# Shaping a minibinder against a DUF892 family protein

The target is a DUF892 family protein from Planctomycetota.

Target sequence: MKADVIHWLNRLLAIHCRSFPQYMRWARPHVPRGRGQEIEALEAIALDQDIMSERISRMVVDADALPRTGEFPMEFTDLHDLDIDYVILTAVRYQEQDVAAIEHLVERLHTAPAARALAEESLGMAKGHLDTLREQAQSIAALKA

Starting minibinder: DRKRLLAILKRIEVFLEIIEDNISDDHDHDDDDDSFFKYFKIQLAQPMRFIRMIIRILEEKEQ

Predicted starting complex, target first:
Amino acid sequence: MKADVIHWLNRLLAIHCRSFPQYMRWARPHVPRGRGQEIEALEAIALDQDIMSERISRMVVDADALPRTGEFPMEFTDLHDLDIDYVILTAVRYQEQDVAAIEHLVERLHTAPAARALAEESLGMAKGHLDTLREQAQSIAALKA
Amino acid sequence: DRKRLLAILKRIEVFLEIIEDNISDDHDHDDDDDSFFKYFKIQLAQPMRFIRMIIRILEEKEQ
Repeated sequence: MKADVIHWLNRLLAIHCRSFPQYMRWARPHVPRGRGQEIEALEAIALDQDIMSERISRMVVDADALPRTGEFPMEFTDLHDLDIDYVILTAVRYQEQDVAAIEHLVERLHTAPAARALAEESLGMAKGHLDTLREQAQSIAALKA
Repeated sequence: DRKRLLAILKRIEVFLEIIEDNISDDHDHDDDDDSFFKYFKIQLAQPMRFIRMIIRILEEKEQ
């Protein structure tokens, strides 16, 4: 496997390991009574990202390389005291960025069919997660209307 | 080589467990200056999970 393909796979890995849902899993924002469904959706997304992270890591290890999980963005330090509505709106924004980043990686992997197929699965998963988060954001907007 | 990598990762896992335990004991401080401390705790907790996953994958391949 070429070194650039391993690099792009490790970028894909970092997207799933260092996502906003992964961060919120540990940051544990205050959740008002009756709003647990929103945080549970973020936790469910993070669990899906764990499964994908393992698949990507196996491909990197199978290529005799070391998986690299990256670092959470330092901007996440600004997000510790958000209310749950802002958490969901912020999650939508970061998920949109992640979808765009995965789309870029799929294009870069055109020479590596197995890695590209895995990135395409990641993209489909991330788009489904974005749809879920957008539905929650729409419900927030409807309640405030 | 995979066997050397596995031994290194197991040593890193032990070291990170010690750090994580020490950080968790200090996490009760709650003000704005602690946001970077919380970030570093979160930054370390995630590698523990992934190092354990990588160790498992490497152990499976030694079969």

Every structure and every change in binding described here is a computed prediction, not a measurement.

## Along the binder's second helix

Problem: With the starting design as the baseline, what do S35P and E60D do at opposite ends of helix 2?

Solution: The candidate ranks about the same, so the baseline stays. Like the serine, Pro35 only grazes the target's Thr77 and His80. Asp60, though shorter than glutamate, keeps the salt bridge to target Arg58.

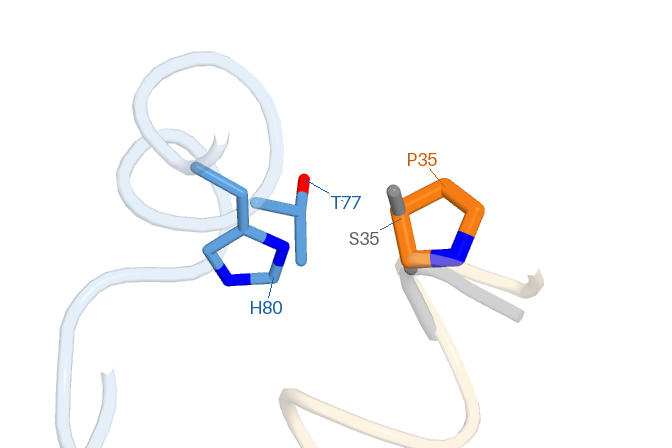
S35P beside target Thr77 and His80, with the old side chain gray, the new one orange and target residues blue. Dashes in these pictures mark polar contacts in a single prediction; the discussion ignores those that don't recur across predictions.

Problem: What if K38Q, Q46L and E60F are made together?

Solution: This candidate ranks lower and is dropped. In the baseline, Lys38 and Gln46 hydrogen-bond to the target backbone at Ala27 and Cys17 respectively, and Glu60 pairs with target Arg58. Leucine and phenylalanine side chains cannot form such polar links, but without a reliable model of the new complex, no single substitution can be blamed.

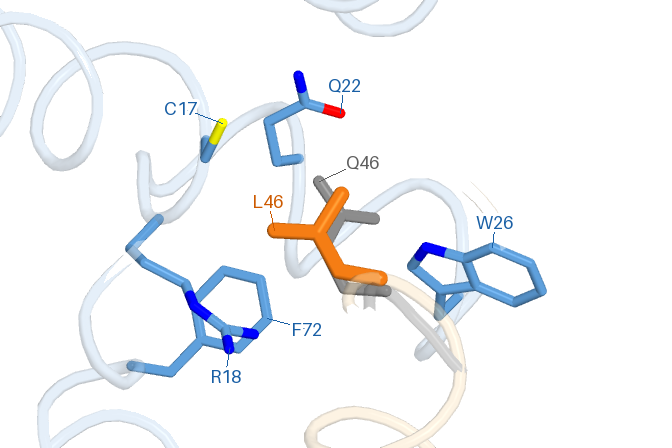
Q46L with target Cys17, Arg18, Gln22, Trp26 and Phe72.

Problem: How does the binder respond to a smaller side chain, I42A, beside a larger one, A45R?

Solution: Its rank hardly moves, and neither substitution is kept. Ala42 still meets the target's Tyr23, Trp26 and Phe72 but loses Ala27, as does binder Lys38. Arg45 rests on target Trp26, as alanine did. This aromatic patch appears to accept different sizes.

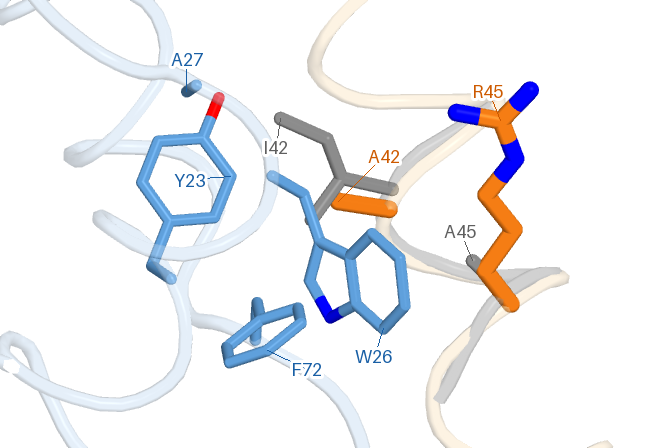
I42A and A45R among target Tyr23, Trp26, Ala27 and Phe72.

Problem: What comes of removing one ring with Y39G and enlarging another with F50W?

Solution: The result is level with the baseline, which stands. Tyr39 packs against the target's Tyr23, Phe72, Met74 and Thr77 and bonds to the Phe72 backbone; glycine gives up nearly all of this. Trp50 keeps the phenylalanine's contacts with target Cys17, Ser53 and Thr69 and adds target Asp50. A gain may offset a loss, though neither is tested alone.

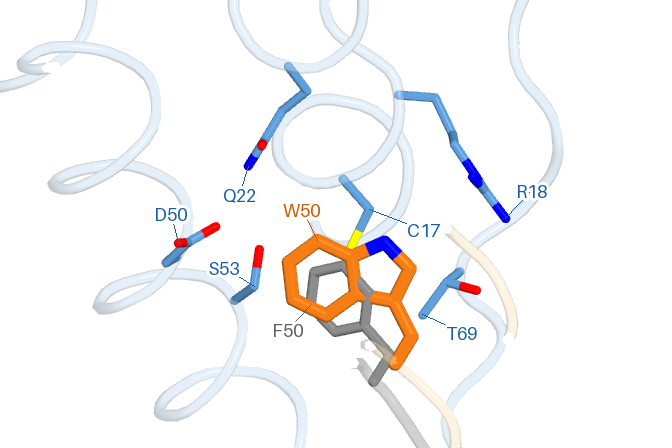
F50W with target Cys17, Arg18, Gln22, Asp50, Ser53 and Thr69.

Problem: How does the trio Y39I, R49D and I57Y fare?

Solution: It ranks lower and is set aside. The substitutions remove the Tyr39 ring, put a negative charge where Arg49 pairs with target Asp50, and add bulk where Ile57 meets target Ser57, Arg58 and Val61. Repulsion or crowding could be responsible, but the binder's placement is too uncertain to tell.

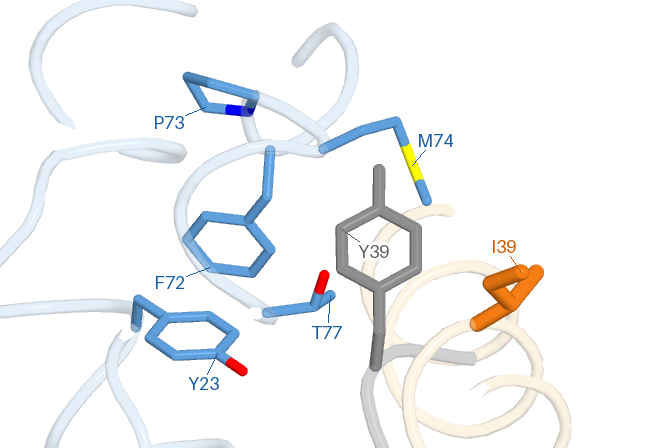
Y39I with target Tyr23, Phe72, Pro73, Met74 and Thr77.

## Near the target's Pro67 and Trp26

Problem: What happens when two hydrophobic residues turn polar, F15E in helix 1 and I54T in helix 2?

Solution: The candidate ranks higher and becomes the baseline. Position 15 has no lasting target contact in either form. The smaller Thr54 touches target Val61, whereas isoleucine touched Pro67. Binder Gln43 and Arg49 gain hydrogen bonds involving backbone atoms, to target Arg18 and Asp50 respectively. The helix may settle differently, but the credit belongs to the pair.

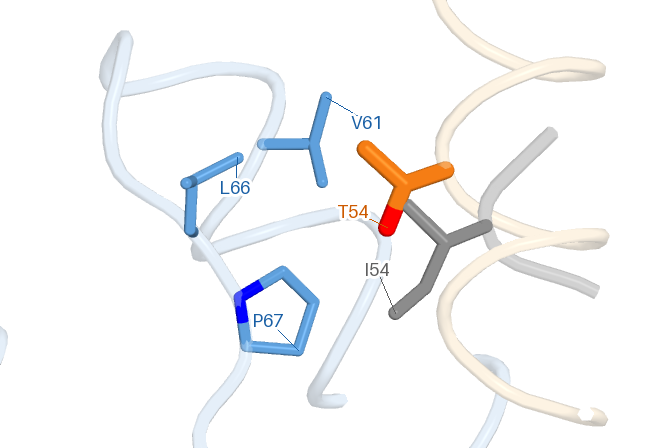
I54T near target Val61, Leu66 and Pro67.

Problem: What about adding a ring with A45F while removing one with F50I?

Solution: This pair ranks higher, and both substitutions are carried forward. Phe45 lies against target Trp26, offering the indole more surface than alanine can. Ile50 gives up the target's Leu13, Cys17 and Ser53, keeps Ser57 and Thr69, and picks up Pro67. Either change could improve the fit; a longer list of contacts is evidently not required.

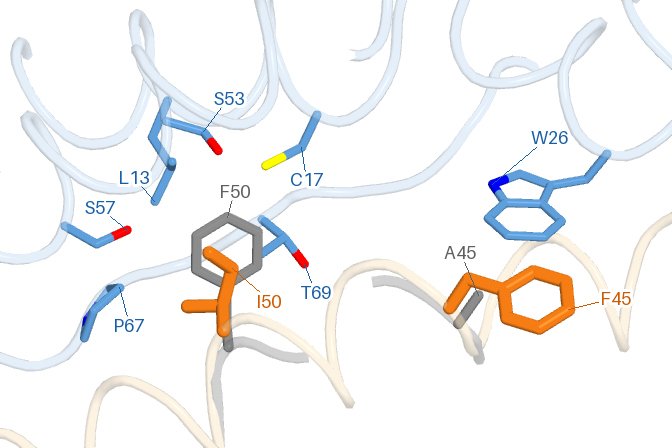
F50I and A45F with target Leu13, Cys17, Trp26, Ser53, Ser57, Pro67 and Thr69.

## Around the binder's Gln46

Problem: Where do F45K, Q46S and R49H leave the design?

Solution: It ranks far lower, and all three are discarded. In the baseline, Phe45 covers target Trp26, Gln46 hydrogen-bonds to target Gln22, and Arg49 engages target Asp50, Ser53 and Glu54. Serine is shorter and histidine mostly uncharged, so this polar network may give way. That remains an inference, since no dependable arrangement of the complex emerges.

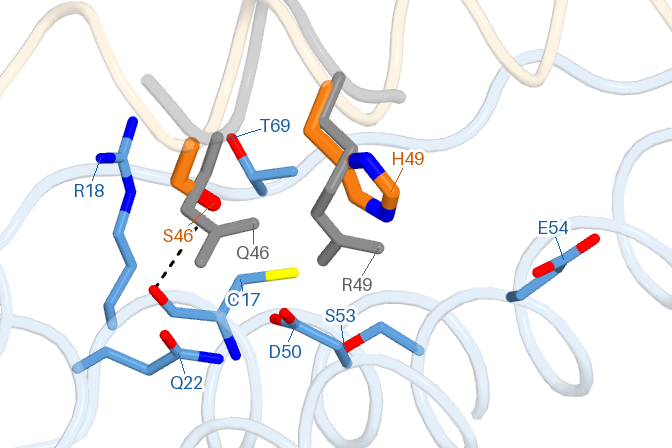
Q46S and R49H with target Cys17, Arg18, Gln22, Asp50, Ser53, Glu54 and Thr69.

Problem: How does Q46S behave alongside L5W in helix 1?

Solution: The candidate ranks about even with the baseline and is not adopted. Ser46 trades the target's Cys17, Gln22 and Thr69 for a hydrogen bond to Arg18 and contact with Trp26 and Phe72. Leu5 touches only target Leu66, while the broader Trp5 also covers Asp64 and Ala65, possibly making up for the shorter residue at 46.

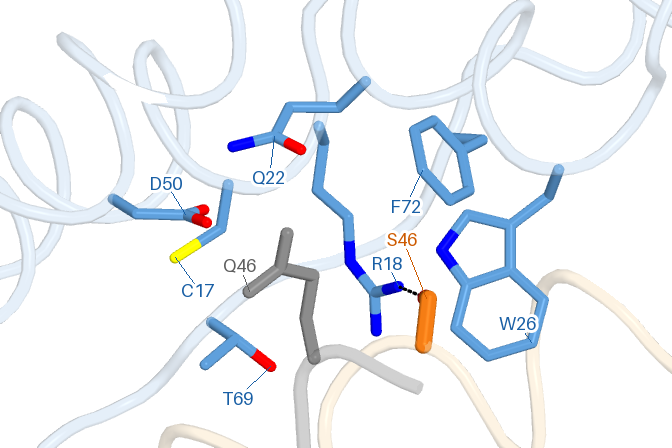
Q46S with target Cys17, Arg18, Gln22, Trp26, Asp50, Thr69 and Phe72.

Problem: And if Q46S is paired with E13D, also in helix 1?

Solution: Now the design ranks far lower, so the baseline holds. Binder position 13 makes no steady target contact before or after. Ser46 merely brushes target Cys17 and Arg18, binder Arg49 loses its hydrogen bonds to target Asp50 and Ser53, and binder Leu5 leaves target Leu66. Serine's effect seems to depend on its company, although aspartate could also weaken helix 1.

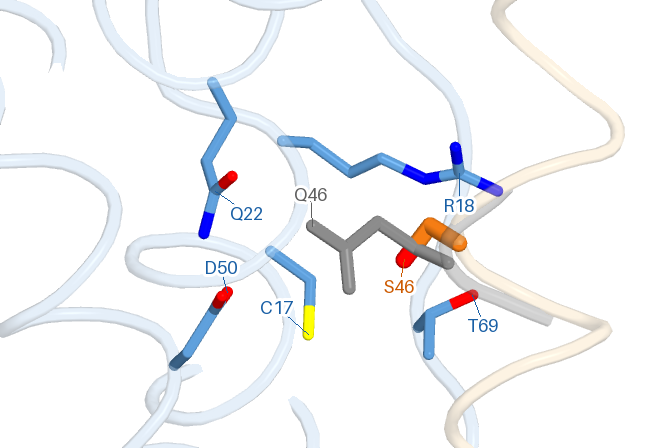
Q46S with target Cys17, Arg18, Gln22, Asp50 and Thr69.

Problem: What follows from shortening two amides by one carbon each, Q43N and Q46N?

Solution: The candidate ranks far lower and is rejected. In the baseline, Gln43 hydrogen-bonds to target Arg18 and the Phe72 backbone, while Gln46 reaches target Gln22. Asparagine offers the same amide with less reach and suits helices less well. Either could matter, but the prediction gives no trustworthy complex to inspect.

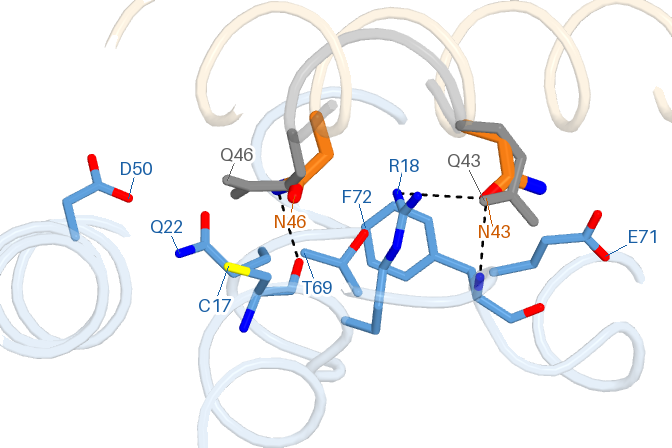
Q46N and Q43N with target Cys17, Arg18, Gln22, Asp50, Thr69, Glu71 and Phe72.

Problem: How do L5W and F45K fare together with P47D?

Solution: The combination ranks higher and takes over as the baseline. Trp5 again spreads over the target's Asp64, Ala65 and Leu66, and Lys45 keeps the contact with target Trp26. Pro47 scarcely reached the target, but Asp47 forms a salt bridge with its Arg18, which binder Gln43 releases. Removing a mid-helix proline may also steady the binder, though the separate contributions are unresolved.

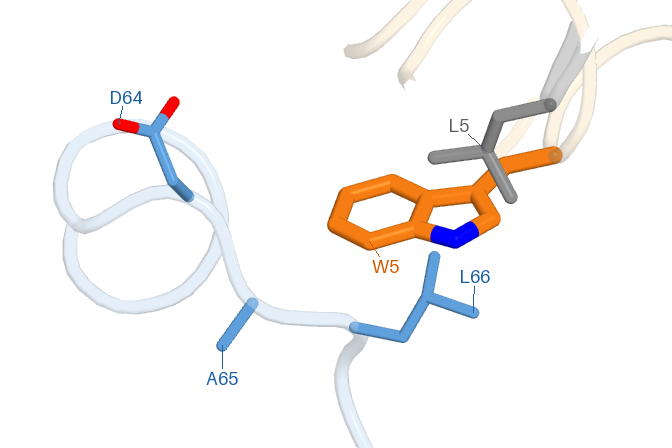
L5W against target Asp64, Ala65 and Leu66.

## The binder's position 50 and its surroundings

Problem: What is the effect of F36L with the polar substitution I50Q?

Solution: The ranking is essentially unchanged, and neither is retained. Leu36 only skims target Met74, on which phenylalanine packed. In the current baseline, Ile50 sits against target Cys17 and Thr69, and glutamine does the same. This spot apparently does not demand a purely hydrophobic side chain.

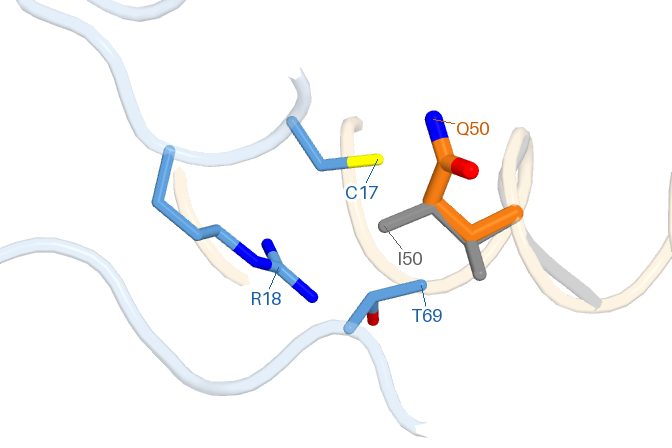
I50Q with target Cys17, Arg18 and Thr69.

Problem: What if two side chains are trimmed, with I50V and E60A?

Solution: The candidate ranks alongside the baseline without replacing it. Val50 still reaches target Cys17 and Thr69. Ala60 gives up the salt bridge to target Arg58 at no evident cost, perhaps because charge pairs at an interface's edge compete with water.

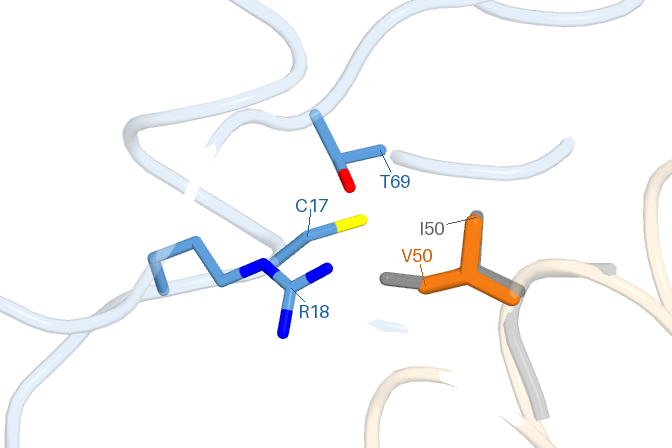
I50V with target Cys17, Arg18 and Thr69.

Problem: How does the design take I42F, R49E and E60Q?

Solution: Its rank is much the same, so the baseline continues. Phe42 keeps the target's Tyr23, Trp26 and Ala27 but loses Phe72, and Gln60 hydrogen-bonds to target Arg58. Glu49 stays on target Trp26, shedding both the salt bridge to Asp50 and the like-charge approach to Arg25. Those effects may cancel, and a negative charge at 49 is tolerable here.

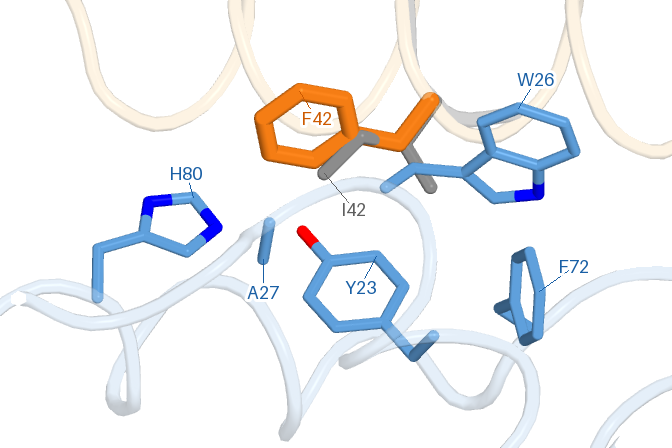
I42F among target Tyr23, Trp26, Ala27, Phe72 and His80.

Problem: What does Q46S do in the company of I50F and T54L?

Solution: The candidate ranks no higher or lower to speak of and is not kept. Ser46 exchanges hydrogen bonds to the target's Cys17, Gln22 and Trp26 for one to Arg18. Phe50 adds target Leu13 and Pro67, while Leu54 rests on Pro67, as threonine does in this baseline. Extra packing may compensate for the serine.

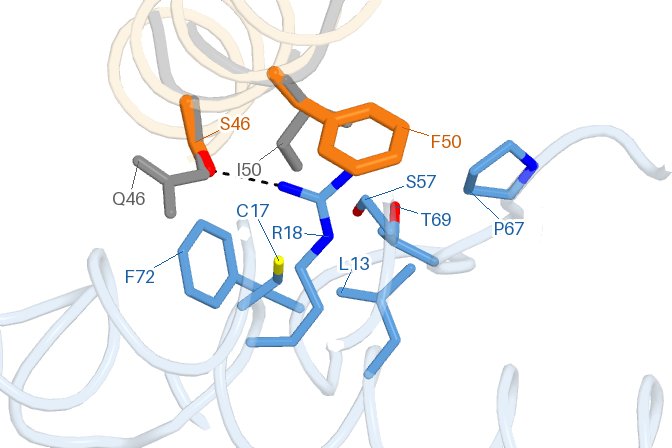
Q46S and I50F with target Leu13, Cys17, Arg18, Ser57, Pro67, Thr69 and Phe72.

Problem: What results from D47E together with R49F?

Solution: The two designs rank about equally, and the baseline remains. Glu47 preserves the salt bridge to target Arg18, suggesting that either acid can reach it. Phe49 touches target Asp50 without pairing with it, leaves target Trp26, and no longer puts a positive charge near target Arg25.

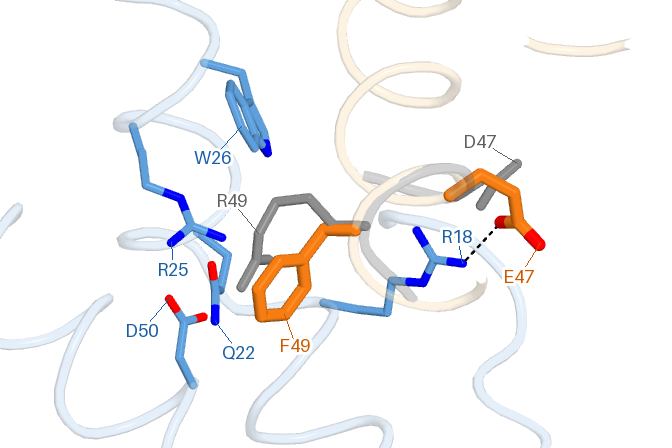
R49F and D47E with target Arg18, Gln22, Arg25, Trp26 and Asp50.

## The interface as a whole

The best design carries L5W, F15E, A45K, P47D, F50I and I54T. It ranks far higher than the start, and its interface is predicted with confidence.

Final sequence: DRKRWLAILKRIEVELEIIEDNISDDHDHDDDDDSFFKYFKIQLKQDMRIIRMTIRILEEKEQ

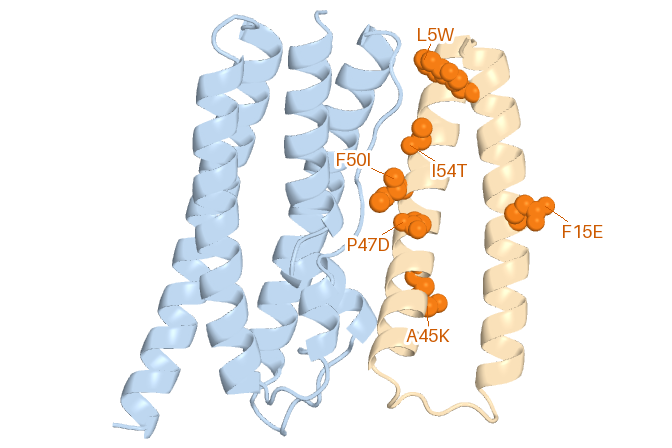
The final complex, with the target pale blue, the binder pale orange and side chains that differ from the start as orange spheres.

The predictions favor a binder whose second helix carries most of the interface. Tyr39 and Ile42 cover the target's aromatic patch around Tyr23 and Phe72, although smaller residues are tolerated there in some combinations. Position 45 suits a long or aromatic side chain against target Trp26. Further along, the favored design has a medium-sized residue at 50, threonine at 54 and isoleucine at 57, facing the target's Cys17, Thr69, Pro67 and Val61. From helix 1, tryptophan at 5 covers the target loop from Asp64 to Leu66, and glutamate at 15 stays clear of the interface.

At the polar center, the predictions favor glutamine at binder positions 43 and 46 and an acid at 47 facing target Arg18. The salt bridges from binder positions 49 and 60 appear more negotiable.

The main things to avoid are shortening both glutamines and changing Gln46 without support elsewhere. No candidate that replaces it ranks higher, and serine holds level only where a larger side chain adds packing at another position. Since every substitution is tested in company, these preferences are firmest as combinations.